How does a helical protein hold on to a surface built from strands and loops? This site, on a CUB domain-containing protein from Caenorhabditis, mixes aromatic rings and other nonpolar groups with hydroxyls and charges. A binder has to cover the greasy parts without leaving the polar ones short of partners.

The target sequence is: MMWWKLAVFAAAVFLTETEASTCTCYESGNYTGRSAPISNPYNPDGFSPCYAAPCSYVAYSGDENHIWTRLTFHWGTTTNSGGLIKIFDGTDITGTPIILLNEGENVLSGSTKSQIKSTSSRVTITYSQTGTDSNVFYGVMKAIPPQ

The starting design, a 67-residue minibinder, is: SMTRREKVHLRALRYFMESGRAMRAAGKKLSPEELESYKELIRELARESGAEEEAEAFVRELEAEAA

The predicted pose of the binder on its target:
């Protein structure tokens, strides 16, 4: 009896895998605000997770006196699909990210990675994976005055 | 009628609440730091999905068990 409920849940998670043109990154392009969300891609229904890779967006704090820090991040599901989050200082993604998270790595409030600060009012947040199974994750990074 | 953004956050909220209940059922304990981070996550998702009542009930469950 319980095994069919688990199968229904697992099937629901994986049934939503679609072609790239229909699966969208939660954020893409540009974000402006003080609380930048980091969430998995989703289908047009807005509810079902899916695979869309790579995802990238620039978070702008809205003014030069606010920089990015206080990342918190949680994986809801790990699928062993090589999920990778990178956060770059500024808009140049060819260098070394200031934060790199491998699939399954959480960032708790107050932890070492949560305390990392950008020097720019912009960060670029990317998500990629090598496999095609959907991951579920959520995080947020805050823009605050540098001192 | 829910927006696309609200649907995504509500799904995530319910996923993390179910995951938290499963952890408790398995006897896993959260450290104080983990607990505070988890509560912050739940509240953030609730704010973005409009499901604050549901989320606060869950937060109270977490707090009662940790006390």
């Amino acid at each position: 009896m319980m095994w069919w409920k688990l199968a229904v849940f697992a099937a629901a998670v994986f049934l939503t895998e679609t072609e790239a043109s229909t699966c969208t990154c939660y954020e893409s392009g540009n974000y402006t605000g003080r609380s930048a969300p980091i969430s998995n891609p989703y289908n047009p229904d807005g509810f079902s997770p899916c695979y869309a890779a790579p995802c990238s967006y620039v978070a702008y704090s809205g003014d030069e006196n606010h920089i990015w820090t206080r990342l918190t991040f949680h994986w809801g599901t790990t699928t062993n699909s090589g999920g990778l989050i990178k956060i770059f200082d500024g808009t140049d993604i060819t260098g070394t990210p200031i934060i790199l998270l491998n699939e399954g790595e959480n960032v708790l409030s107050g932890s070492t990675k949560s305390q990392i600060k950008s020097t720019s009012s912009r960060v670029t947040i990317t998500y990629s994976q090598t496999g095609t199974d959907s991951n579920v994750f959520y995080g947020v990074m805050k823009a605050i005055p540098p001192q | 009628s829910m927006t696309r953004r609200e649907k995504v956050h509500l799904r995530a909220l319910r996923y993390f609440m179910e995951s938290g209940r499963a952890m408790r059922a398995a006897g896993k304990k959260l450290s104080p730091e983990e607990l505070e981070s988890y509560k912050e996550l739940i509240r953030e998702l609730a704010r973005e999905s409009g499901a604050e009542e549901e989320a606060e009930a869950f937060v109270r469950e977490l707090e009662a068990e940790a006390a």

Nothing here was measured: the structures are computed, and every verdict on binding is inferred from them. The binder meets the target with two helices. All edits are to the binder, and each variant is made from the running best and compared with it, beginning with the starting design.

## Leucine and aspartate in the first helix

What follows from p.Arg4Leu + p.Phe16Asp? Arg4 rests on the target's Tyr42, and Phe16 on its His74, Trp75, Gly76 and Tyr138.

Predicted affinity decreases, and the variant cannot be placed reliably on the target. Burying a carboxylate in place of a phenyl ring is probably costly, though the two edits cannot be judged separately.

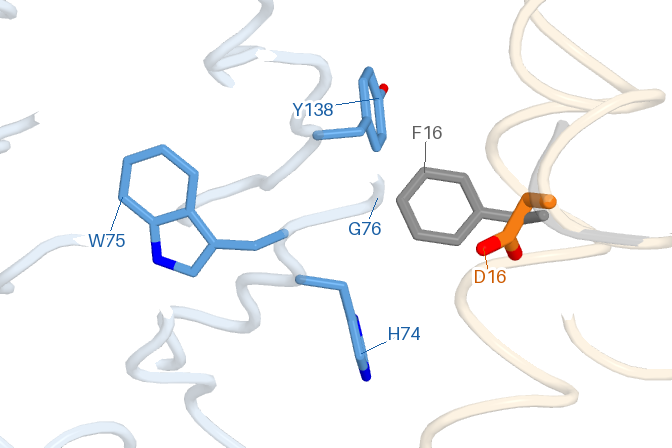
The edit p.Phe16Asp, laid onto the earlier pose near the target's His74, Trp75, Gly76 and Tyr138, with the old side chain gray, the new one orange and target residues blue. The close-ups each come from a single predicted structure, whose polar contacts are dashed; a bond that most other predictions lack is treated as absent in the text.

## Charges at positions 4, 7 and 48

How does p.Arg4Glu + p.Lys7Glu + p.Glu48Gln fare? Arg4 and Lys7 lie against the target's Tyr42 and Phe47, respectively, while Glu48 grazes its Tyr138.

This variant comes out behind in the prediction. Its binding geometry is uncertain, so there are no dependable contacts to show which edit is responsible.

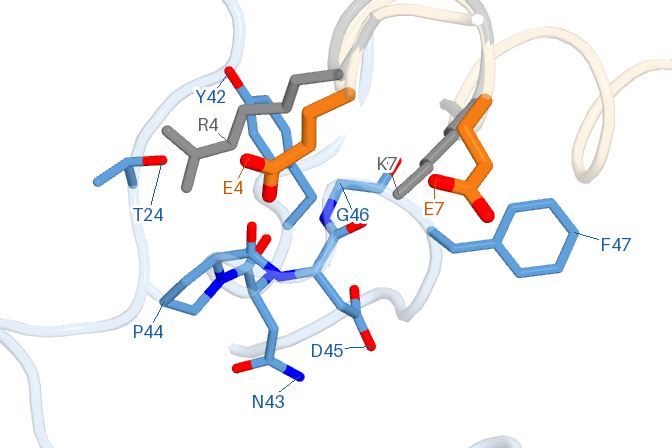
The edits p.Arg4Glu + p.Lys7Glu, laid onto the earlier pose near the target's Tyr42, Pro44 and Phe47.

## Proline in the second helix

What does p.Ser37Pro do? Ser37 touches the target's Leu108 and hydrogen-bonds to its His74 and the backbone of its Ser109.

The edit is predicted to impair binding, and no trustworthy arrangement emerges. Proline lacks serine's hydroxyl and can distort a helix, and either could account for the loss.

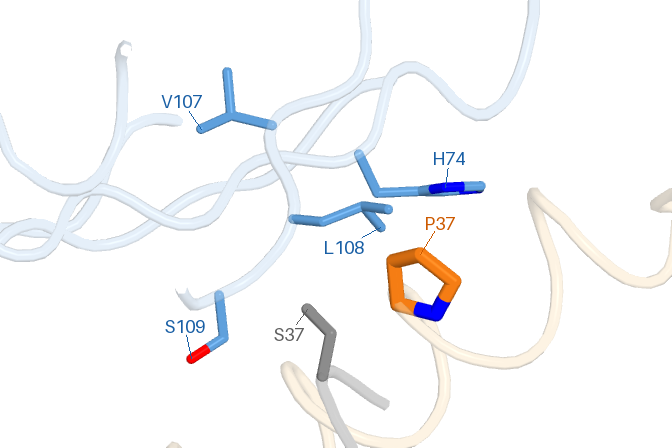
The edit p.Ser37Pro beside the target's His74, Leu108 and Ser109.

## Tyrosine at position 41

Leu41 sits against the target's His74 and Tyr138. How does p.Leu41Tyr suit these aromatic neighbours?

The predicted effect is negative, with no dependable model of the complex. A larger, stiffer side chain with a polar tip may not fit the space that leucine fills.

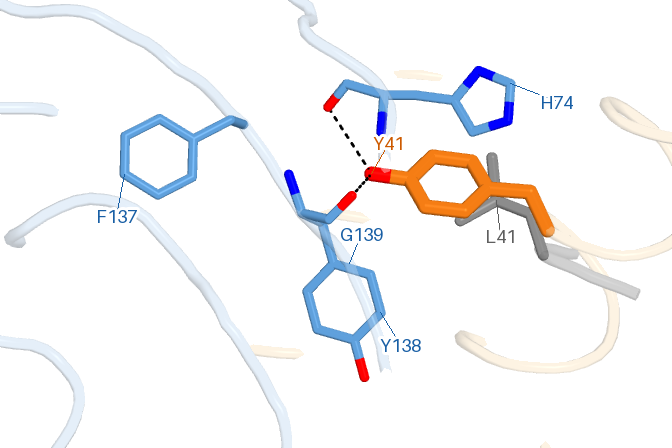
The edit p.Leu41Tyr near the target's His74, Tyr138 and Gly139.

## Neighbouring turns of the first helix

Val8 touches the target's Tyr26 and Tyr42, whereas Ala12 has no lasting partner. What comes of p.Val8Gln + p.Ala12Val?

Predicted affinity increases, and the variant becomes the running best. Gln8 stays against Tyr26, and Val12 reaches both Tyr26 and Tyr138. The binder shifts: its Arg5 moves from the target's Tyr26 to Tyr31, its Arg4 leaves Tyr42, and its Leu41 picks up Thr72. Valine plausibly fills a gap between the tyrosines, but the gain belongs to the pair of edits.

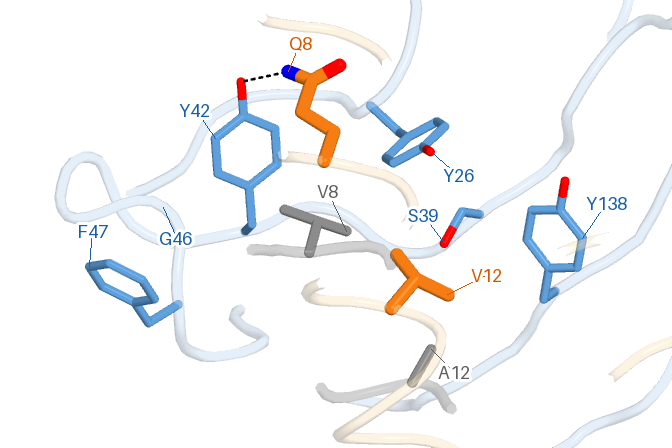
The edits p.Val8Gln + p.Ala12Val near the target's Tyr26, Tyr42 and Tyr138.

## Two glutamates and a methionine

Where does p.Arg4Glu + p.Tyr15Glu + p.Leu45Met lead? Arg4 now has no regular partner, Tyr15 touches the target's Pro49, and Leu45 touches its Tyr138.

The variant comes out ahead in the prediction, and all three edits are carried forward. Glu4 stays clear of the target, Glu15 lies against Phe47 and Val136, and Met45 keeps Tyr138. The binder's Gln8 gains Tyr42 as its Val12 loses Tyr138. These exchanges do not explain the gain, but they show that glutamate at position 4 is tolerable in this setting.

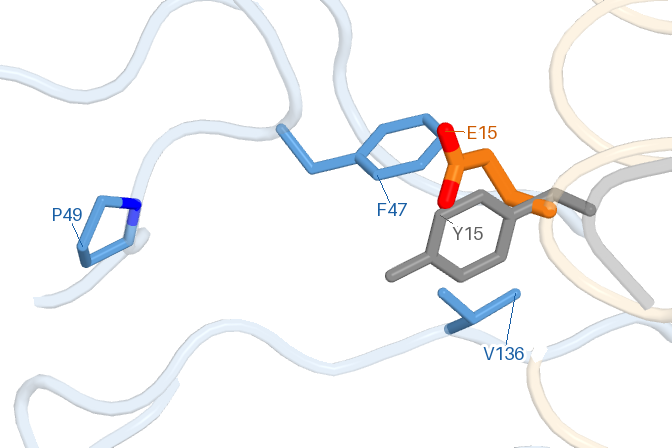
The edit p.Tyr15Glu near the target's Phe47, Pro49 and Val136.

## Methionine at position 44

Glu44 hydrogen-bonds to the target's Ser35, touches its Val140 and forms a salt bridge with its Lys142. What is the effect of p.Glu44Met?

Predicted affinity decreases sharply. Methionine touches Val140 and Lys142 but replaces neither polar interaction, and the binder's Ser37 loses its bond to the target's Ser109 backbone. Nonpolar contact appears to be a poor substitute for the charge pair.

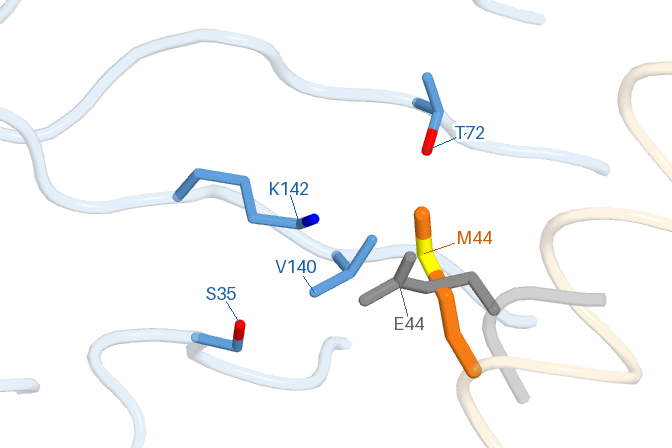
The edit p.Glu44Met beside the target's Ser35, Val140 and Lys142.

## Basic residues at positions 4 and 44

What happens with p.Glu4Lys + p.Glu44Arg? Glu4 has no steady contact, and Glu44 engages the target's Ser35, Val140 and Lys142.

The predicted effect is strongly negative, and the binder's placement becomes uncertain. Arginine would put a positive charge beside Lys142, making repulsion a likely cause, although Lys4 may contribute.

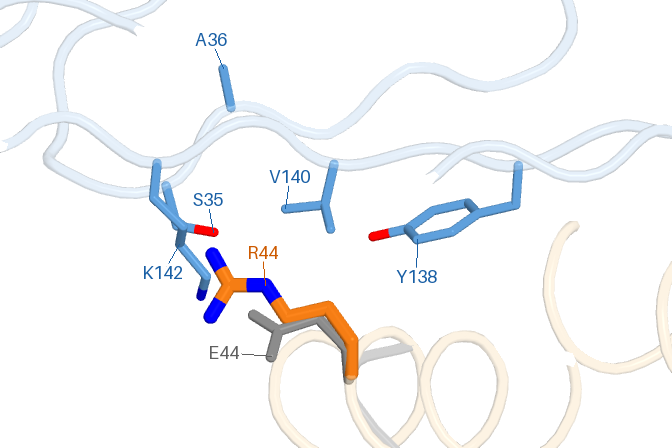
The edit p.Glu44Arg, laid onto the earlier pose near the target's Ser35, Val140 and Lys142.

## Arginine at position 36

Glu36 makes no persistent contact with the target. Does p.Glu36Arg matter?

It is predicted to improve binding greatly, giving a new running best. Arg36 hydrogen-bonds to the backbone of the target's Ser109, and the binder's Val12 regains Tyr138. Arginine is long and can donate a hydrogen bond to a backbone carbonyl, which glutamate cannot normally do, so it probably adds an anchor on this loop.

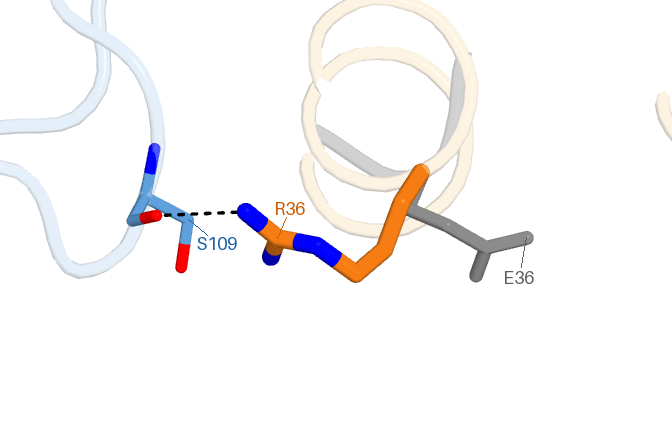
The edit p.Glu36Arg beside the target's Ser109.

## Three charged positions

How does p.Arg5Leu + p.Glu33Ile + p.Glu40Tyr compare? Arg5 pairs with the target's Glu27 and leans on its Tyr31, Glu33 touches its Leu108, and Glu40 hydrogen-bonds to its Ser109.

The variant comes out far behind in the prediction. The binder settles differently, with Leu5 on Tyr26 and Tyr42, Ile33 on Leu108 and Tyr40 on Thr72. Its Phe16 and Leu41 gain neighbours, but its Val12 loses both target tyrosines. The new packing seems not to repay the lost polar bonds and the displacement.

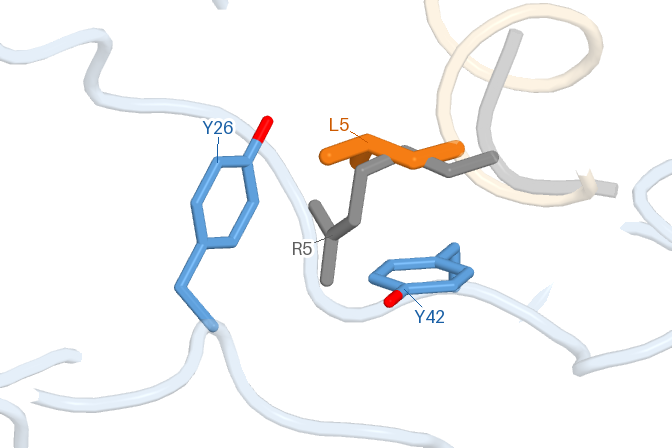
The edit p.Arg5Leu near the target's Tyr26 and Tyr42, with the old binder laid onto the new pose.

## Leucine at position 33

Glu33 rests against the target's Leu108. What does p.Glu33Leu make of that contact?

Predicted affinity decreases steeply. Leu33 only brushes Leu108. Farther away, the binder's Phe16 gains the target's Val136, but Gln8 and Val12 lose their packing with Tyr26, and Val12 also leaves Tyr138. The local chemistry does not explain these distant changes, but a nonpolar neighbour evidently need not call for a nonpolar partner.

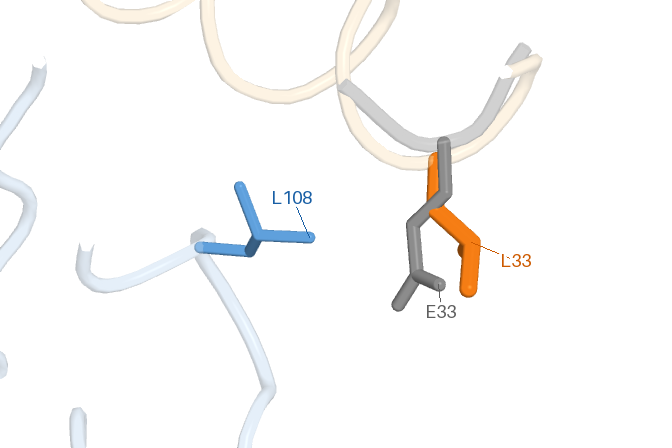
The edit p.Glu33Leu beside the target's Leu108.

## Tyrosine and aspartate

Arg11 lies on the target's Phe47, while Glu44 touches its Val140 and pairs with its Lys142. How does p.Arg11Tyr + p.Glu44Asp turn out?

The pair is predicted to impair binding severely. Tyr11 keeps Phe47, but Asp44 only skims Ser35, Tyr138, Val140 and Lys142, and the salt bridge is gone. Aspartate is one carbon shorter than glutamate, which suggests that reach matters along with charge, though Tyr11 may share the cost.

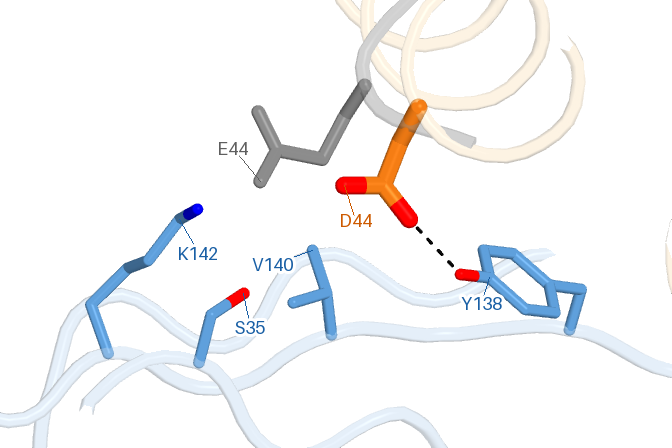
The edit p.Glu44Asp near the target's Ser35, Tyr138, Val140 and Lys142.

## Leucine at position 38

What changes with p.Tyr38Leu, where the binder's tyrosine lies against the target's His74?

The predicted effect is negative. Leucine still touches His74, but packing is lost between the binder's Gln8 and the target's Tyr26, and between Glu33 and Leu108. A flat ring may suit histidine better and help seat the binder.

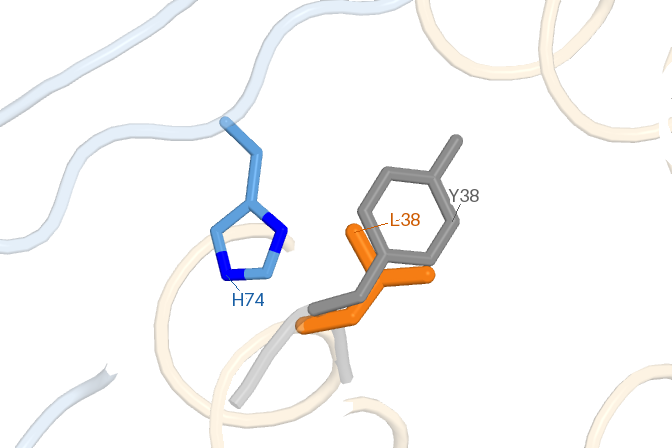
The edit p.Tyr38Leu beside the target's His74.

## Glutamate and valine

Gln8 lies against the target's Tyr26, hydrogen-bonding to its backbone and to Tyr42. Leu41 nestles among the target's Thr72, His74, Tyr138 and Gly139. What results from p.Gln8Glu + p.Leu41Val?

Predicted affinity decreases by a wide margin. Glu8 touches both tyrosines and keeps the Tyr42 bond, but loses the backbone bond, probably because it lacks the donor in glutamine's amide. The shorter Val41 no longer reaches Gly139. Either loss could contribute.

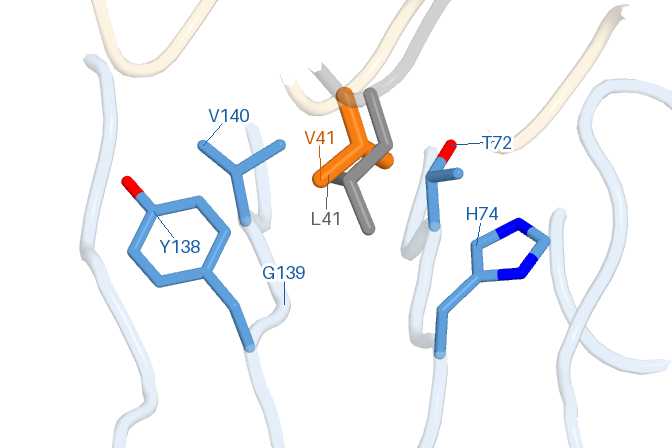
The edit p.Leu41Val among the target's Thr72, His74, Tyr138 and Gly139.

## Positions 11, 40 and 41

How does p.Arg11Glu + p.Glu40Phe + p.Leu41Val perform? Arg11 touches the target's Phe47, Glu40 bonds to its Ser109, and Leu41 contacts its Thr72, His74, Tyr138 and Gly139.

This combination comes out far behind in the prediction. The binder shifts, leaving Glu11 grazing Tyr42, Phe40 on Thr72 and Val140, and Val41 with only His74 and Tyr138. The binder's Gln8 and Val12 also lose their packing with the target's Tyr26. The cost may be spread over both helices.

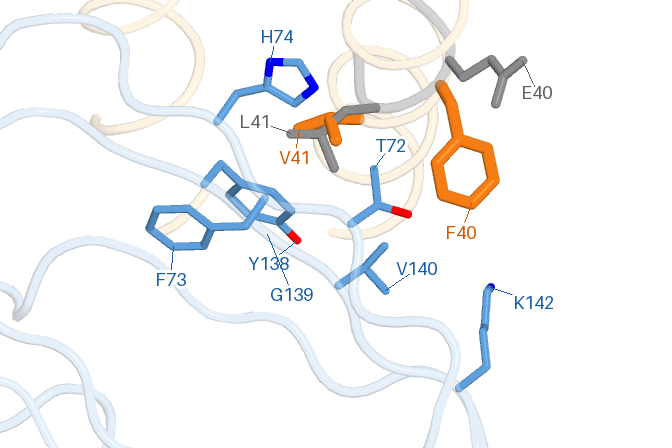
The edits p.Glu40Phe + p.Leu41Val near the target's Thr72, His74, Tyr138 and Val140.

## Arginine at position 16

Phe16 now sits against the target's His74, Phe137 and Tyr138. What does p.Phe16Arg bring to this patch?

The predicted effect is strongly negative. Arg16 makes only glancing contact with His74, Trp75 and Gly76, and the binder's Ser19 and Tyr38 part from the target's Val136 and His74, respectively. Despite new contacts elsewhere, a flexible, charged chain seems unable to replace the snug phenyl ring.

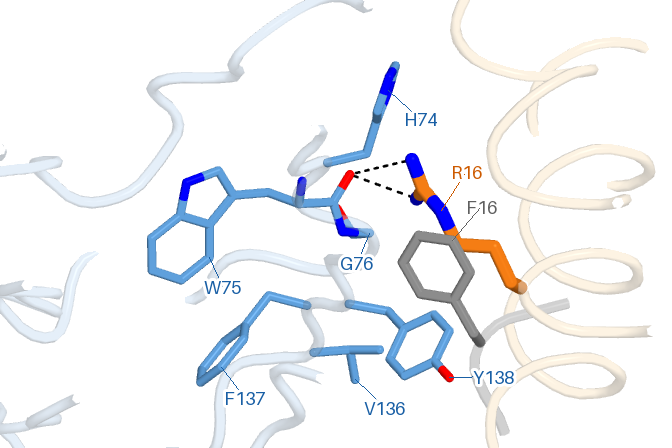
The edit p.Phe16Arg near the target's His74, Trp75, Gly76, Phe137 and Tyr138.

## Two peripheral glutamates

Glu15 now touches the target's Pro49, and Glu34 its Leu108. Where does p.Glu15Lys + p.Glu34Leu leave the design?

Predicted affinity decreases substantially. Lys15 lies on Val136, and Leu34 scarcely reaches His74 and Leu108. The binder's Met23 and Glu33 lose the target's Gly76 and Leu108, respectively. A looser hold around Leu108 may matter, but neither edit is tested alone.

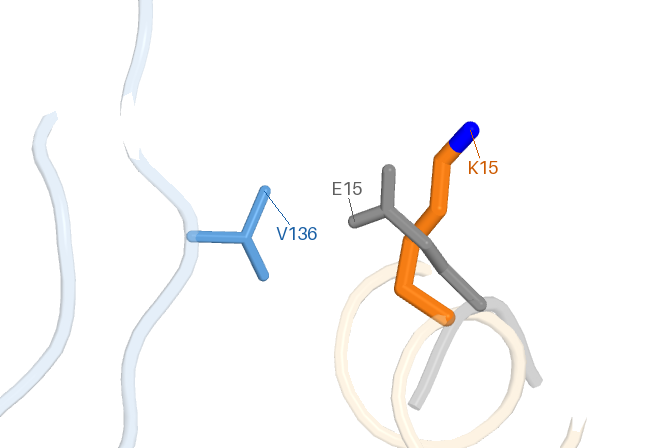
The edit p.Glu15Lys near the target's Val136, with the old binder laid onto the new pose.

## Along the second helix

What is the result of p.Tyr38Thr + p.Glu40Ala + p.Glu48Lys? Tyr38 touches the target's His74, Glu40 bonds to its Ser109, and Glu48 brushes its Ser35.

These edits are predicted to impair binding markedly. Thr38 hydrogen-bonds to His74, and Lys48 touches Ser35 and bonds to its backbone. However, Ala40 has no partner, and the binder's Arg47 comes close to the target's like-charged Lys142. The missing ring, lost bond and repulsion may together outweigh the new bonds.

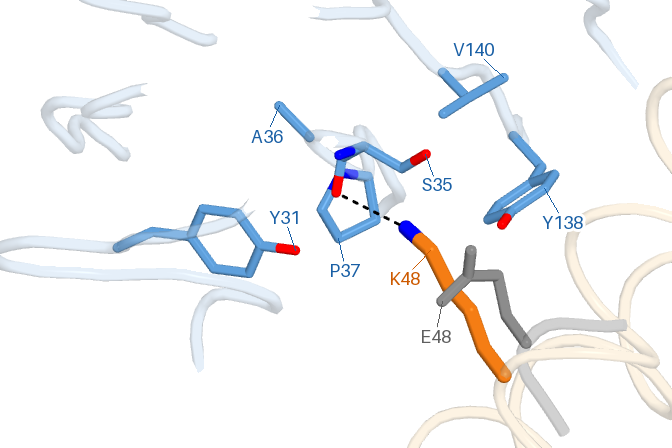
The edit p.Glu48Lys near the target's Tyr31, Ser35 and Pro37.

## Positions 16, 41 and 48

Phe16 and Leu41 both contact the target's His74 and Tyr138, while Glu48 just reaches its Ser35. How does p.Phe16Leu + p.Leu41Ser + p.Glu48Gln fare?

The predicted effect is large and negative, and no reliable complex emerges. Shrinking both central side chains probably leaves the patch underfilled, although the three edits cannot be disentangled.

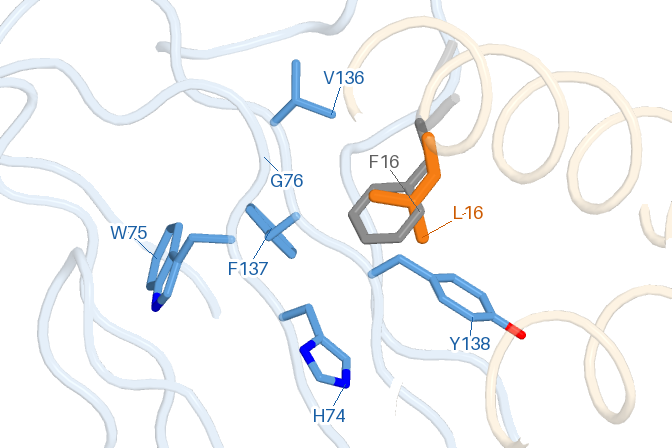
The edit p.Phe16Leu near the target's His74, Phe137 and Tyr138.

## What the target asks of a binder

The best design overall carries p.Arg4Glu + p.Val8Gln + p.Ala12Val + p.Tyr15Glu + p.Glu36Arg + p.Leu45Met. It comes out far ahead of the start in the prediction, with a confidently modelled interface.

Its sequence is: SMTEREKQHLRVLREFMESGRAMRAAGKKLSPEELRSYKELIREMARESGAEEEAEAFVRELEAEAA

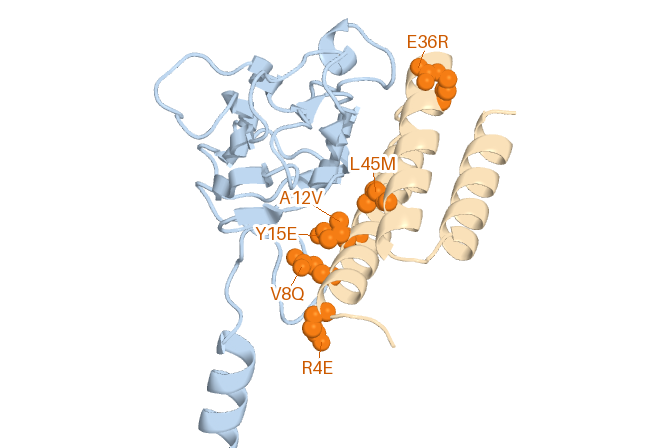
The whole final complex, with the target pale blue, the binder pale orange and side chains that differ from the start shown as orange spheres.

At the centre, the predictions favor well-fitted nonpolar side chains around the target's His74 and Tyr138: a phenyl ring at binder position 16 and leucine at 41, supported by the ring of Tyr38, with Met45 alongside. Near the target's Tyr26 and Tyr42, they favor the binder's Gln8 and Val12 together, an amide for hydrogen bonding beside a compact nonpolar group.

Around that centre, they favor polar side chains with the right reach. The binder's Glu44 pairs with the target's Lys142, while Arg36 and the small Ser37 bond to the Ser109 backbone. The binder's Glu40 to Ser109 bond and Arg5 to Glu27 salt bridge also look worth keeping, though those residues are only ever changed alongside others.

The predictions disfavor a charge at binder position 16, a larger or smaller residue at 41, proline at 37, and a neutral, positive or shorter replacement at 44. They also argue against swapping the binder's rim glutamates for greasy side chains merely because the target's Leu108 lies nearby.